Reshaping an antibody interface with an acyl carrier protein

The target was an acyl carrier protein from Actinomycetota, one of a family of small, acidic proteins that shuttle growing acyl chains between enzymes.

Target sequence: MATTEEIRAQLAELVNDVAGTPVEDVQLDKSFVDDLDVDSLAMVEIIVGCEEKFGVTIPDEESKNLKTVGDAVAYIEAHS

Starting antibody Fv: VH: QVQLVQSGAEVKKPGASVKVSCKASGYTDGLLIIHWVRQAPGQGLEWVGWIPIDFRATFYAQKFRGRVTMTRDTSISTAYMELSRLRSDDTAVYYCARLARKGDDTYLDYWGRGTLVTVSS VL: QAVLTQPPSVSGAPGQRVTISCTGSSSNIGAGKSVHWYQQLPGTAPKLLIYGNNKRPSGVPDRFSGSKSGTSASLAITGLQAEDEADYYCQSFDKSTDEDVFGGGTQLTVL

A model of the two together, with the target as the first chain:
């Protein structure tokens, strides 16, 4: 079982790969849109990357609830 | 290496719908996202929206919301763009193009040859 | 809607240098969004010429260059050749609409 910080660190690398966001900025309390400047296209790429990297399924209805890094990490923890 | 093959020219009457296809072939790695861009005769490029081939999200430019629908068939690597309630000013060449990403730069690196849609009475 | 502004036309003689401007706003180029350039030869699809403000894809000669400053970008073409006669489009991303935006296009004539 990956820890919260292990998942956050891997997610931060993914966000950096997709959107160029510095890894150190990708913290649990940050909003993808408002704090990290992730656009709609980048968000799709991040969700797809999360499914692949963490072996989870993120349905559309769940994906719209993933507003912060912490939301995404909590989802991955609960479904991996 | 990547090729985008589009469906043939269409002639439509006002009020009809048209569905244009864009088949991706060749080497593809990772998520394939198709952008649709149109160009009326003698005019510039106008962005319509995007659709991933193997993910269900779509995004439409505000100008086309309510009239455009983008779909895909993942099994044949094909994206579709359907435009309804056609008007004469929808006459244009409709291009599909592949999104490329390098860092935080996103741009259109491969383009289909375009599909001419003519809307006339 | 944010529309990037380009001059409708520019011209130059063979061997000369020309520039094509692309002016945006604070919600696109001015928000730090990259600018990409496309060349469209008569009767053909657009082709990527410059991405990420100043980067050339493989196969694009180094006489094509790009730059960005403030809310504007520029495409420079040196050693102008007859085959450069085409339409040129800039593209960026508008943060306020979450949409890709193009310039109106510039027709380059080589005289």
């Amino acid at each position: 079982m990956a820890t919260t910080e292990e998942i956050r660190a891997q997610l931060a690398e993914l966000v950096n790969d997709v959107a160029g966001t510095p890894v150190e900025d990708v913290q649990l309390d940050k909003s993808f849109v408002d704090d990290l400047d992730v656009d709609s296209l980048a968000m799709v790429e991040i969700i797809v990357g999360c499914e692949e990297k963490f072996g989870v399924t993120i349905p559309d209805e769940e994906s719209k609830n993933l507003k912060t890094v912490g939301d995404a990490v909590a989802y991955i923890e609960a479904h991996s | 290496q990547v090729q985008l093959v589009q469906s043939g020219a269409e002639v439509k009457k006002p009020g009809a719908s048209v569905k244009v296809s864009c088949k991706a072939s060749g080497y593809t790695d990772g998520l394939l996202i198709i952008h649709w861009v149109r160009q009326a005769p003698g005019q510039g490029l106008e962005w319509v929206g995007w659709i991933p081939i193997d993910f269900r999200a779509t995004f439409y430019a505000q100008k086309f919301r309510g009239r455009v629908t983008m779909t895909r068939d993942t099994s044949i690597s094909t994206a579709y763009m359907e435009l309804s309630r056609l008007r004469s000013d929808d006459t244009a060449v409709y291009y599909c193009a592949r999104l490329a990403r390098k860092g935080d730069d996103t741009y259109l690196d491969y383009w289909g040859r375009g599909t001419l849609v003519t809307v006339s009475s | 809607q944010a529309v990037l502004t380009q001059p409708p036309s520019v011209s130059g003689a063979p061997g000369q240098r020309v520039t094509i401007s692309c002016t945006g706003s604070s919600s696109n180029i001015g928000a730090g969004k990259s600018v990409h350039w496309y060349q469209q030869l008569p009767g053909t699809a657009p082709k990527l010429l410059i991405y990420g403000n100043n980067k050339r894809p493989s196969g694009v000669p180094d006489r094509f260059s790009g730059s960005k400053s403030g809310t504007s970008a520029s495409l420079a073409i040196t050693g102008l050749q007859a085959e450069d006669e085409a339409d040129y489009y800039c593209q960026s991303f508008d943060k306020s609409t979450d949409e890709d935006v193009f310039g109106g296009g510039t027709q380059l004539t080589v005289l």

The site centred on a helical stretch of the target bearing hydrophobic Leu41, Val44 and Val48 alongside Ser40 and Glu45, with Val18 and the acidic Asp37, Asp39 and Asp60 around it. Antibody residues are marked HC (heavy chain) or LC (light chain) and numbered sequentially along each chain.

All structures and effects on binding described here came from computation, not experiment. Each step was made on the best design so far, called the parent sequence, and compared with it.

1. LC Asp98Thr replaced a CDR-L3 residue that hydrogen-bonded to the side chain and backbone of target Ser40, close to the like charge of target Asp39. Following this substitution, the complex was predicted to be much less stable. No reliable pose emerged, but losing the hydrogen bonds may have cost more than easing the repulsion gained. The parent sequence stayed.

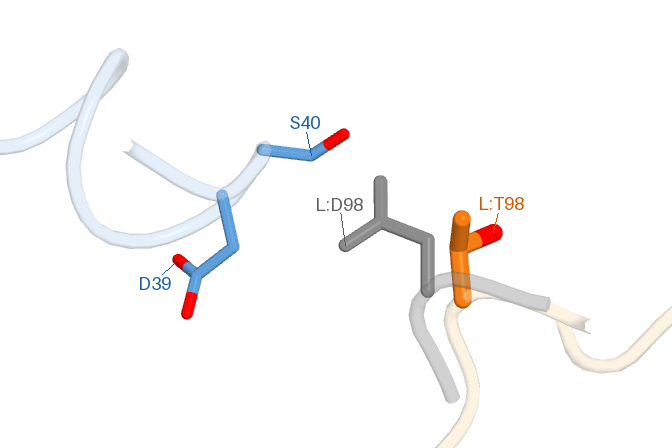
LC Asp98Thr laid onto the parent pose near target Asp39 and Ser40, with the old side chain gray, the new one orange and target residues blue. In every panel, a dashed line is a polar contact in that particular model; the discussion ignores those that don't recur across predictions.

2. HC Ala57Met, in CDR-H2, was paired with LC Phe93Leu, in CDR-L3. The alanine had grazed target Val44, and the phenylalanine had rested against target Asp39. With both substitutions made, predicted binding went down. HC Met57 packed against Val44 and made a backbone hydrogen bond to target Asp60, while LC Leu93 still met Asp39. However, HC Ile33 lost its packing against target Glu45, and LC Lys33 its salt bridge to target Asp37. These losses may have outweighed the gains, though neither substitution could be blamed alone. Both were dropped.

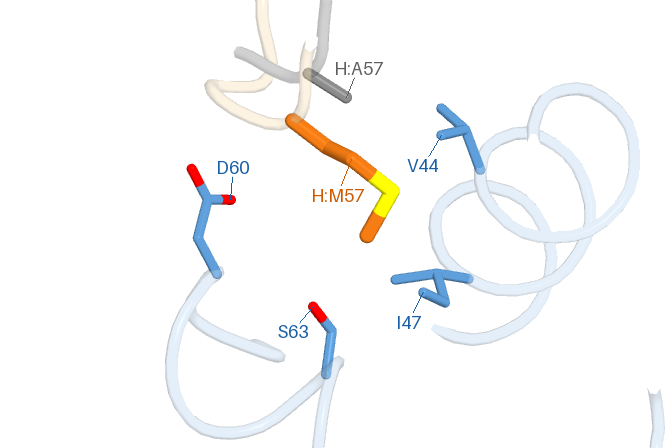
HC Ala57Met with target Val44, Ile47, Asp60 and Ser63.

3. LC Phe93Leu and LC Asp98Asn together altered the residues facing target Asp39 and Ser40. Compared with the parent sequence, the pair was predicted to reduce affinity. The pose was too uncertain to reveal new contacts or a cause, and neither substitution was kept.

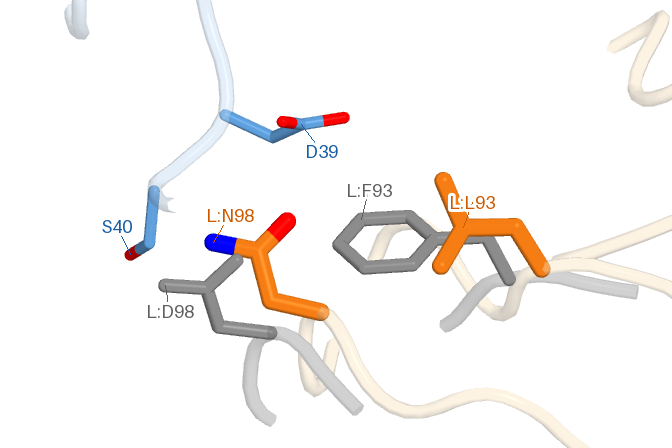
LC Phe93Leu and LC Asp98Asn with target Asp39 and Ser40.

4. LC Asp98Asn alone exchanged the carboxylate that bonded to target Ser40 for an amide of similar size. The prediction was a probable large impairment, and the aspartate stayed. Again there was no dependable pose. Since both neutral replacements fared badly, a charged hydrogen-bond acceptor seemed to suit Ser40, despite the neighbouring Asp39.

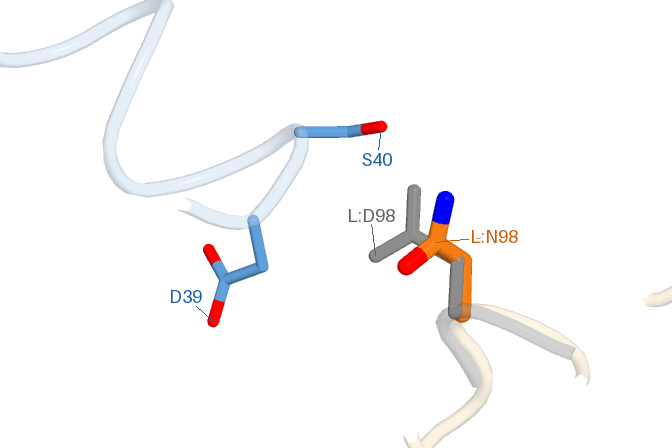
LC Asp98Asn laid onto the parent pose near target Asp39 and Ser40.

5. HC Leu31Ile moved the branch point of a CDR-H1 side chain that lay against target Glu45 and Val48. After this substitution, the modelled complex was less stable. Isoleucine only brushed target Val44, Glu45 and Val48, suggesting that branching near the backbone fitted this surface less well. Leucine was retained.

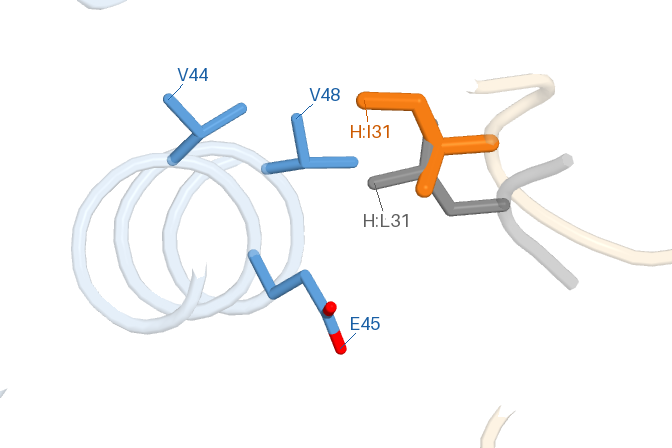
HC Leu31Ile with target Val44, Glu45 and Val48.

6. HC Arg101Lys changed a CDR-H3 residue that packed against target Val18 and Glu45, hydrogen-bonding to the backbone of the former and forming a salt bridge with the latter. With lysine in place, predicted binding stayed about level. Lysine reproduced these interactions, so another long, positive side chain apparently sufficed. The parent sequence kept arginine.

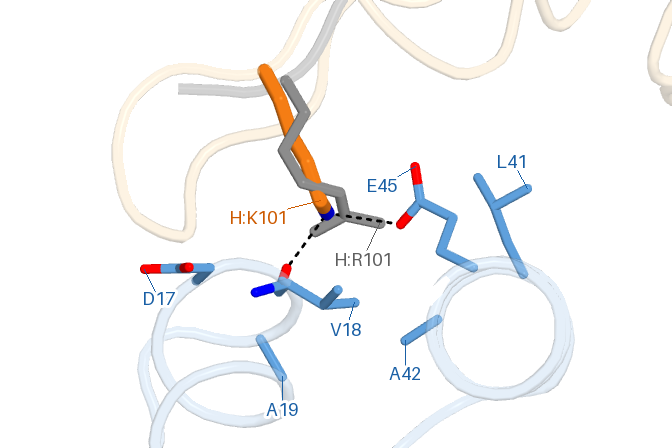
HC Arg101Lys with target residues including Val18 and Glu45.

7. HC Phe55Tyr added a hydroxyl to a CDR-H2 ring lying on target Val44, Ile47 and Val48. Relative to the parent sequence, it was predicted to enhance affinity, and it was carried forward. Tyrosine still packed against Val44 and Val48 but no longer Ile47, and HC Leu31 eased away from target Glu45. These contacts did not explain the gain, although a more polar side chain may have suited the edge of the hydrophobic patch.

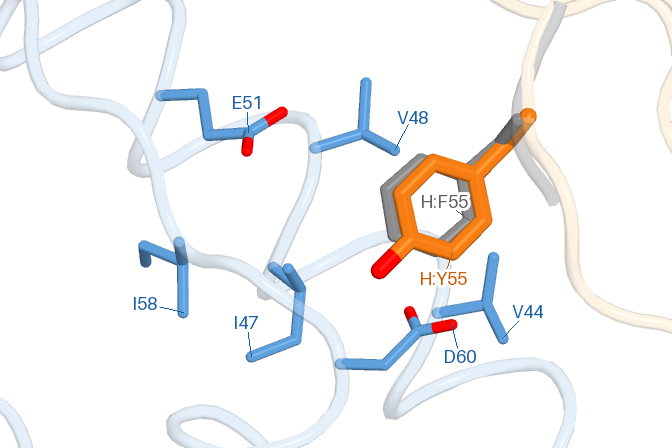
HC Phe55Tyr with target residues including Val44, Ile47, Val48 and Glu51.

8. HC Leu31Val shortened a side chain that now only skimmed target Val44, Glu45 and Val48. The computed result was a probable large impairment. Valine did pack against Val48, so the contacts gave no clear reason. Like isoleucine, it branches next to the backbone, which this loop may have tolerated poorly. Leucine stayed.

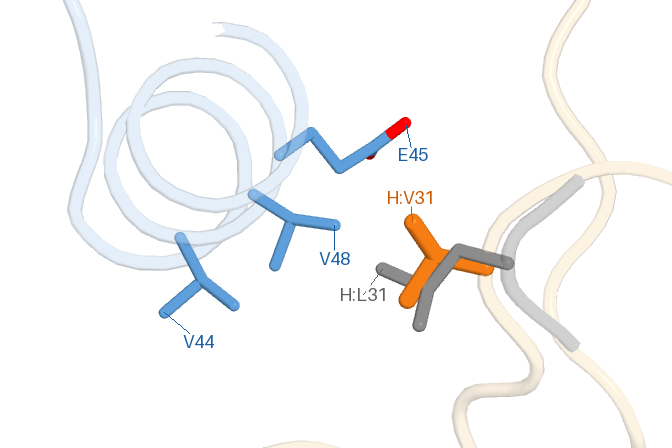
HC Leu31Val with target Val44, Glu45 and Val48.

9. HC Leu31Tyr came with HC Arg101Ile. The leucine had lightly touched the target helix, while the arginine had engaged target Val18 and Glu45. Following these substitutions, the complex was predicted to be far less stable, and both were discarded. No trustworthy pose was found. Isoleucine could not supply the salt bridge, but the bulky tyrosine might also have contributed.

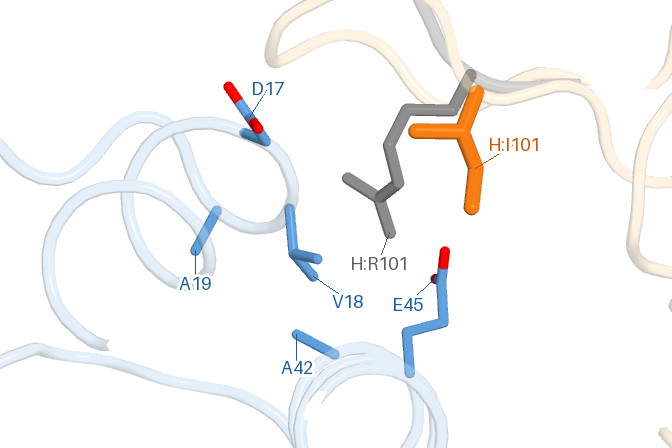
HC Arg101Ile laid onto the parent pose near target residues including Val18 and Glu45.

10. HC Tyr55Asn replaced the ring on target Val44 and Val48 with a small amide. When it was made, expected binding stayed roughly where it was. Asparagine had no lasting target contact, but neighbouring HC Arg56 gained packing against Val48 and a salt bridge to target Glu51, which plausibly compensated. Tyrosine remained in the parent sequence.

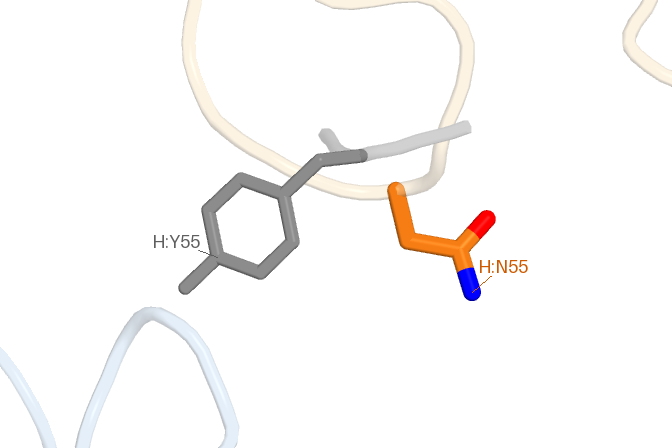
HC Tyr55Asn, with the parent laid onto the new pose and no target residue close enough to draw.

11. HC Tyr55Ile was combined with HC Asp104Glu, in CDR-H3. The tyrosine had covered target Val44 and Val48, and the aspartate had just reached target Ala19 and Gly20. Against the parent sequence, the pair was predicted to lower affinity and was set aside. Both new residues made much the same contacts as the old, leaving the loss unexplained.

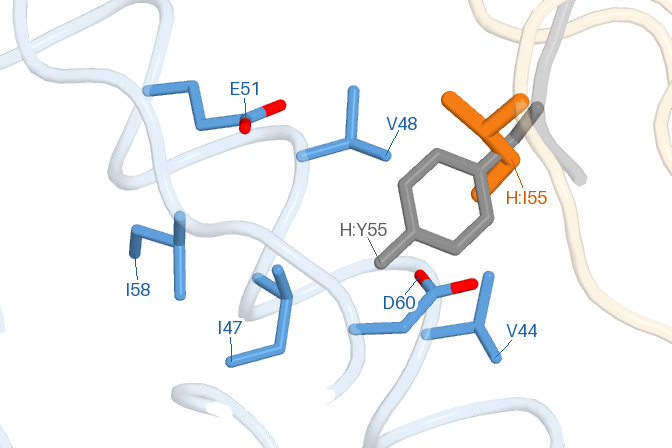
HC Tyr55Ile with target residues including Val44, Ile47 and Val48.

12. HC Pro52Ile, in CDR-H2, was combined with HC Asp104Ser. The proline had made glancing contact with target Val44, as had the aspartate with target Ala19 and Gly20. The prediction was a probable improvement, and both entered the parent sequence. HC Ile52 packed against target Leu41 and Val44, while HC Ser104 stayed peripheral. HC Leu31 regained its packing against target Glu45, and HC Trp50 gave up Val44. Better hydrophobic coverage was a plausible cause, as was removing a negative charge near an acidic target, but the effects were not separated.

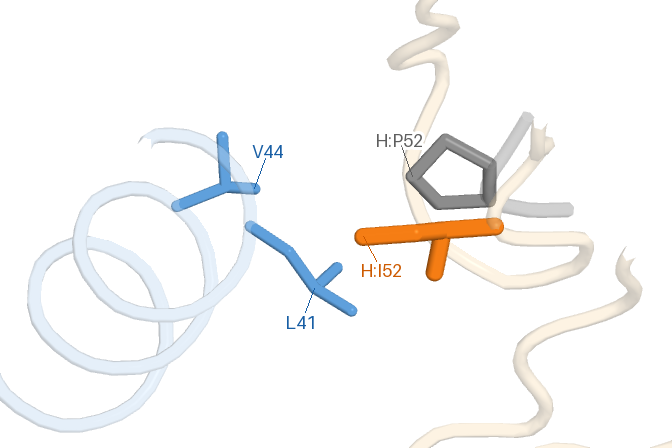
HC Pro52Ile with target Leu41 and Val44.

13. HC Trp50Ile removed a broad CDR-H2 ring that pressed against target Ser40 and Leu41. After the change, the modelled complex was much less stable. Isoleucine scarcely reached Leu41, and LC Asp98 lost its hydrogen bond to the Ser40 backbone, although HC Phe59 gained packing against target Leu41 and Val44. Tryptophan, which was retained, probably both filled space and supported the adjacent polar contact.

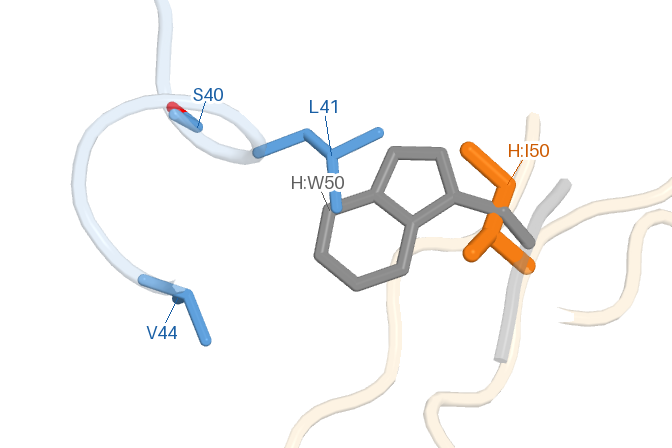
HC Trp50Ile with target Ser40, Leu41 and Val44.

14. HC Arg101Asn shortened and neutralized the residue spanning target Val18 and Glu45. With this substitution, predicted binding fell. Asparagine kept only a faint contact with Glu45, and HC Leu99 lost its packing against target Leu41. Together with the tolerance of lysine, this suggested a need for reach and positive charge. Arginine stayed.

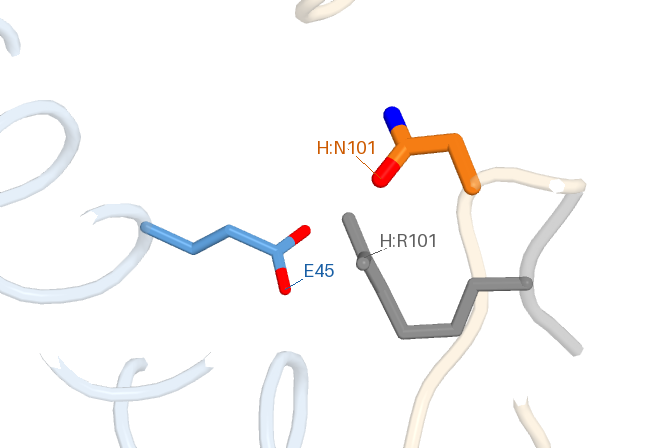
HC Arg101Asn near target Glu45, with the parent laid onto the new pose.

15. HC Thr58Glu placed an acid at a CDR-H2 position with no persistent target contact. Compared with the parent sequence, it was predicted to enhance affinity and was kept. Glutamate made no steady contact either, but HC Arg56 recovered the salt bridge to target Asp60 seen in the starting design. The benefit may therefore have come indirectly, through the positioning of the loop.

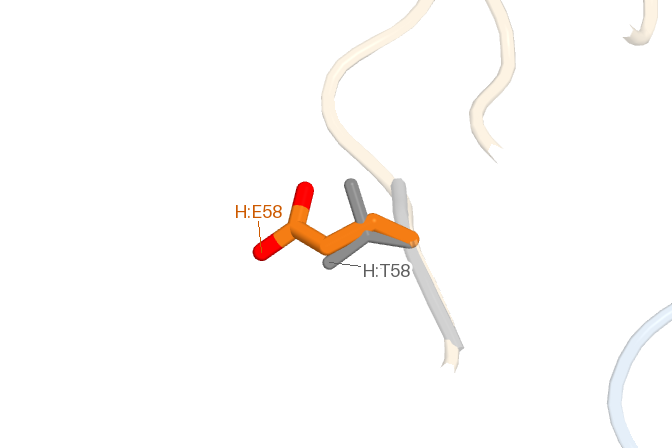
HC Thr58Glu, with no target residue close enough to draw.

The best design overall carried HC Pro52Ile, Phe55Tyr, Thr58Glu and Asp104Ser. It was predicted to bind far better than the starting antibody, with a confidently modelled interface.

Final sequence: VH: QVQLVQSGAEVKKPGASVKVSCKASGYTDGLLIIHWVRQAPGQGLEWVGWIIIDYRAEFYAQKFRGRVTMTRDTSISTAYMELSRLRSDDTAVYYCARLARKGSDTYLDYWGRGTLVTVSS VL: QAVLTQPPSVSGAPGQRVTISCTGSSSNIGAGKSVHWYQQLPGTAPKLLIYGNNKRPSGVPDRFSGSKSGTSASLAITGLQAEDEADYYCQSFDKSTDEDVFGGGTQLTVL

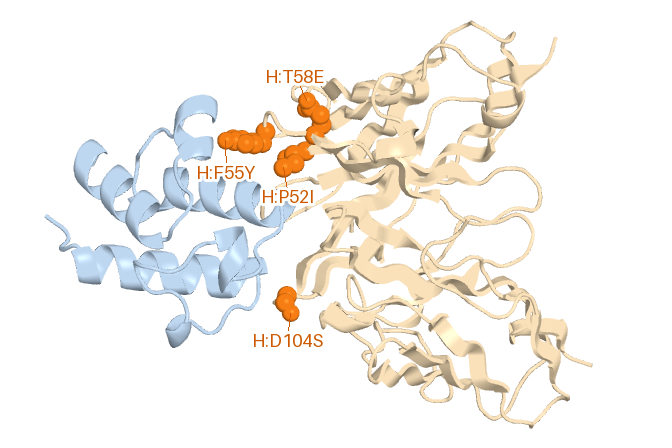
The whole final complex, with the target pale blue, the antibody pale orange and side chains that differ from the start as orange spheres.

For this target, the predictions favored hydrophobic cover over Leu41, Val44 and Val48: a large aromatic at HC 50, leucine at HC 31, and aliphatic packing from HC Ile33, Ile52 and Leu99. At HC 55 they preferred tyrosine to phenylalanine, with asparagine about as good as tyrosine. Glutamate at HC 58 was favored without steady contact, while serine at HC 104 was tested only alongside HC Ile52.

Around that core, the favored models met the target's acids with long, positive side chains: arginine or lysine at HC 101 for Glu45, HC Arg56 for Asp60, and LC Lys33 and Lys95 for Asp37. They also kept LC Asp98 bonded to target Ser40. The predictions argued against neutralizing that aspartate, shrinking HC Trp50, placing a beta-branched residue at HC 31, or making HC 101 short and neutral.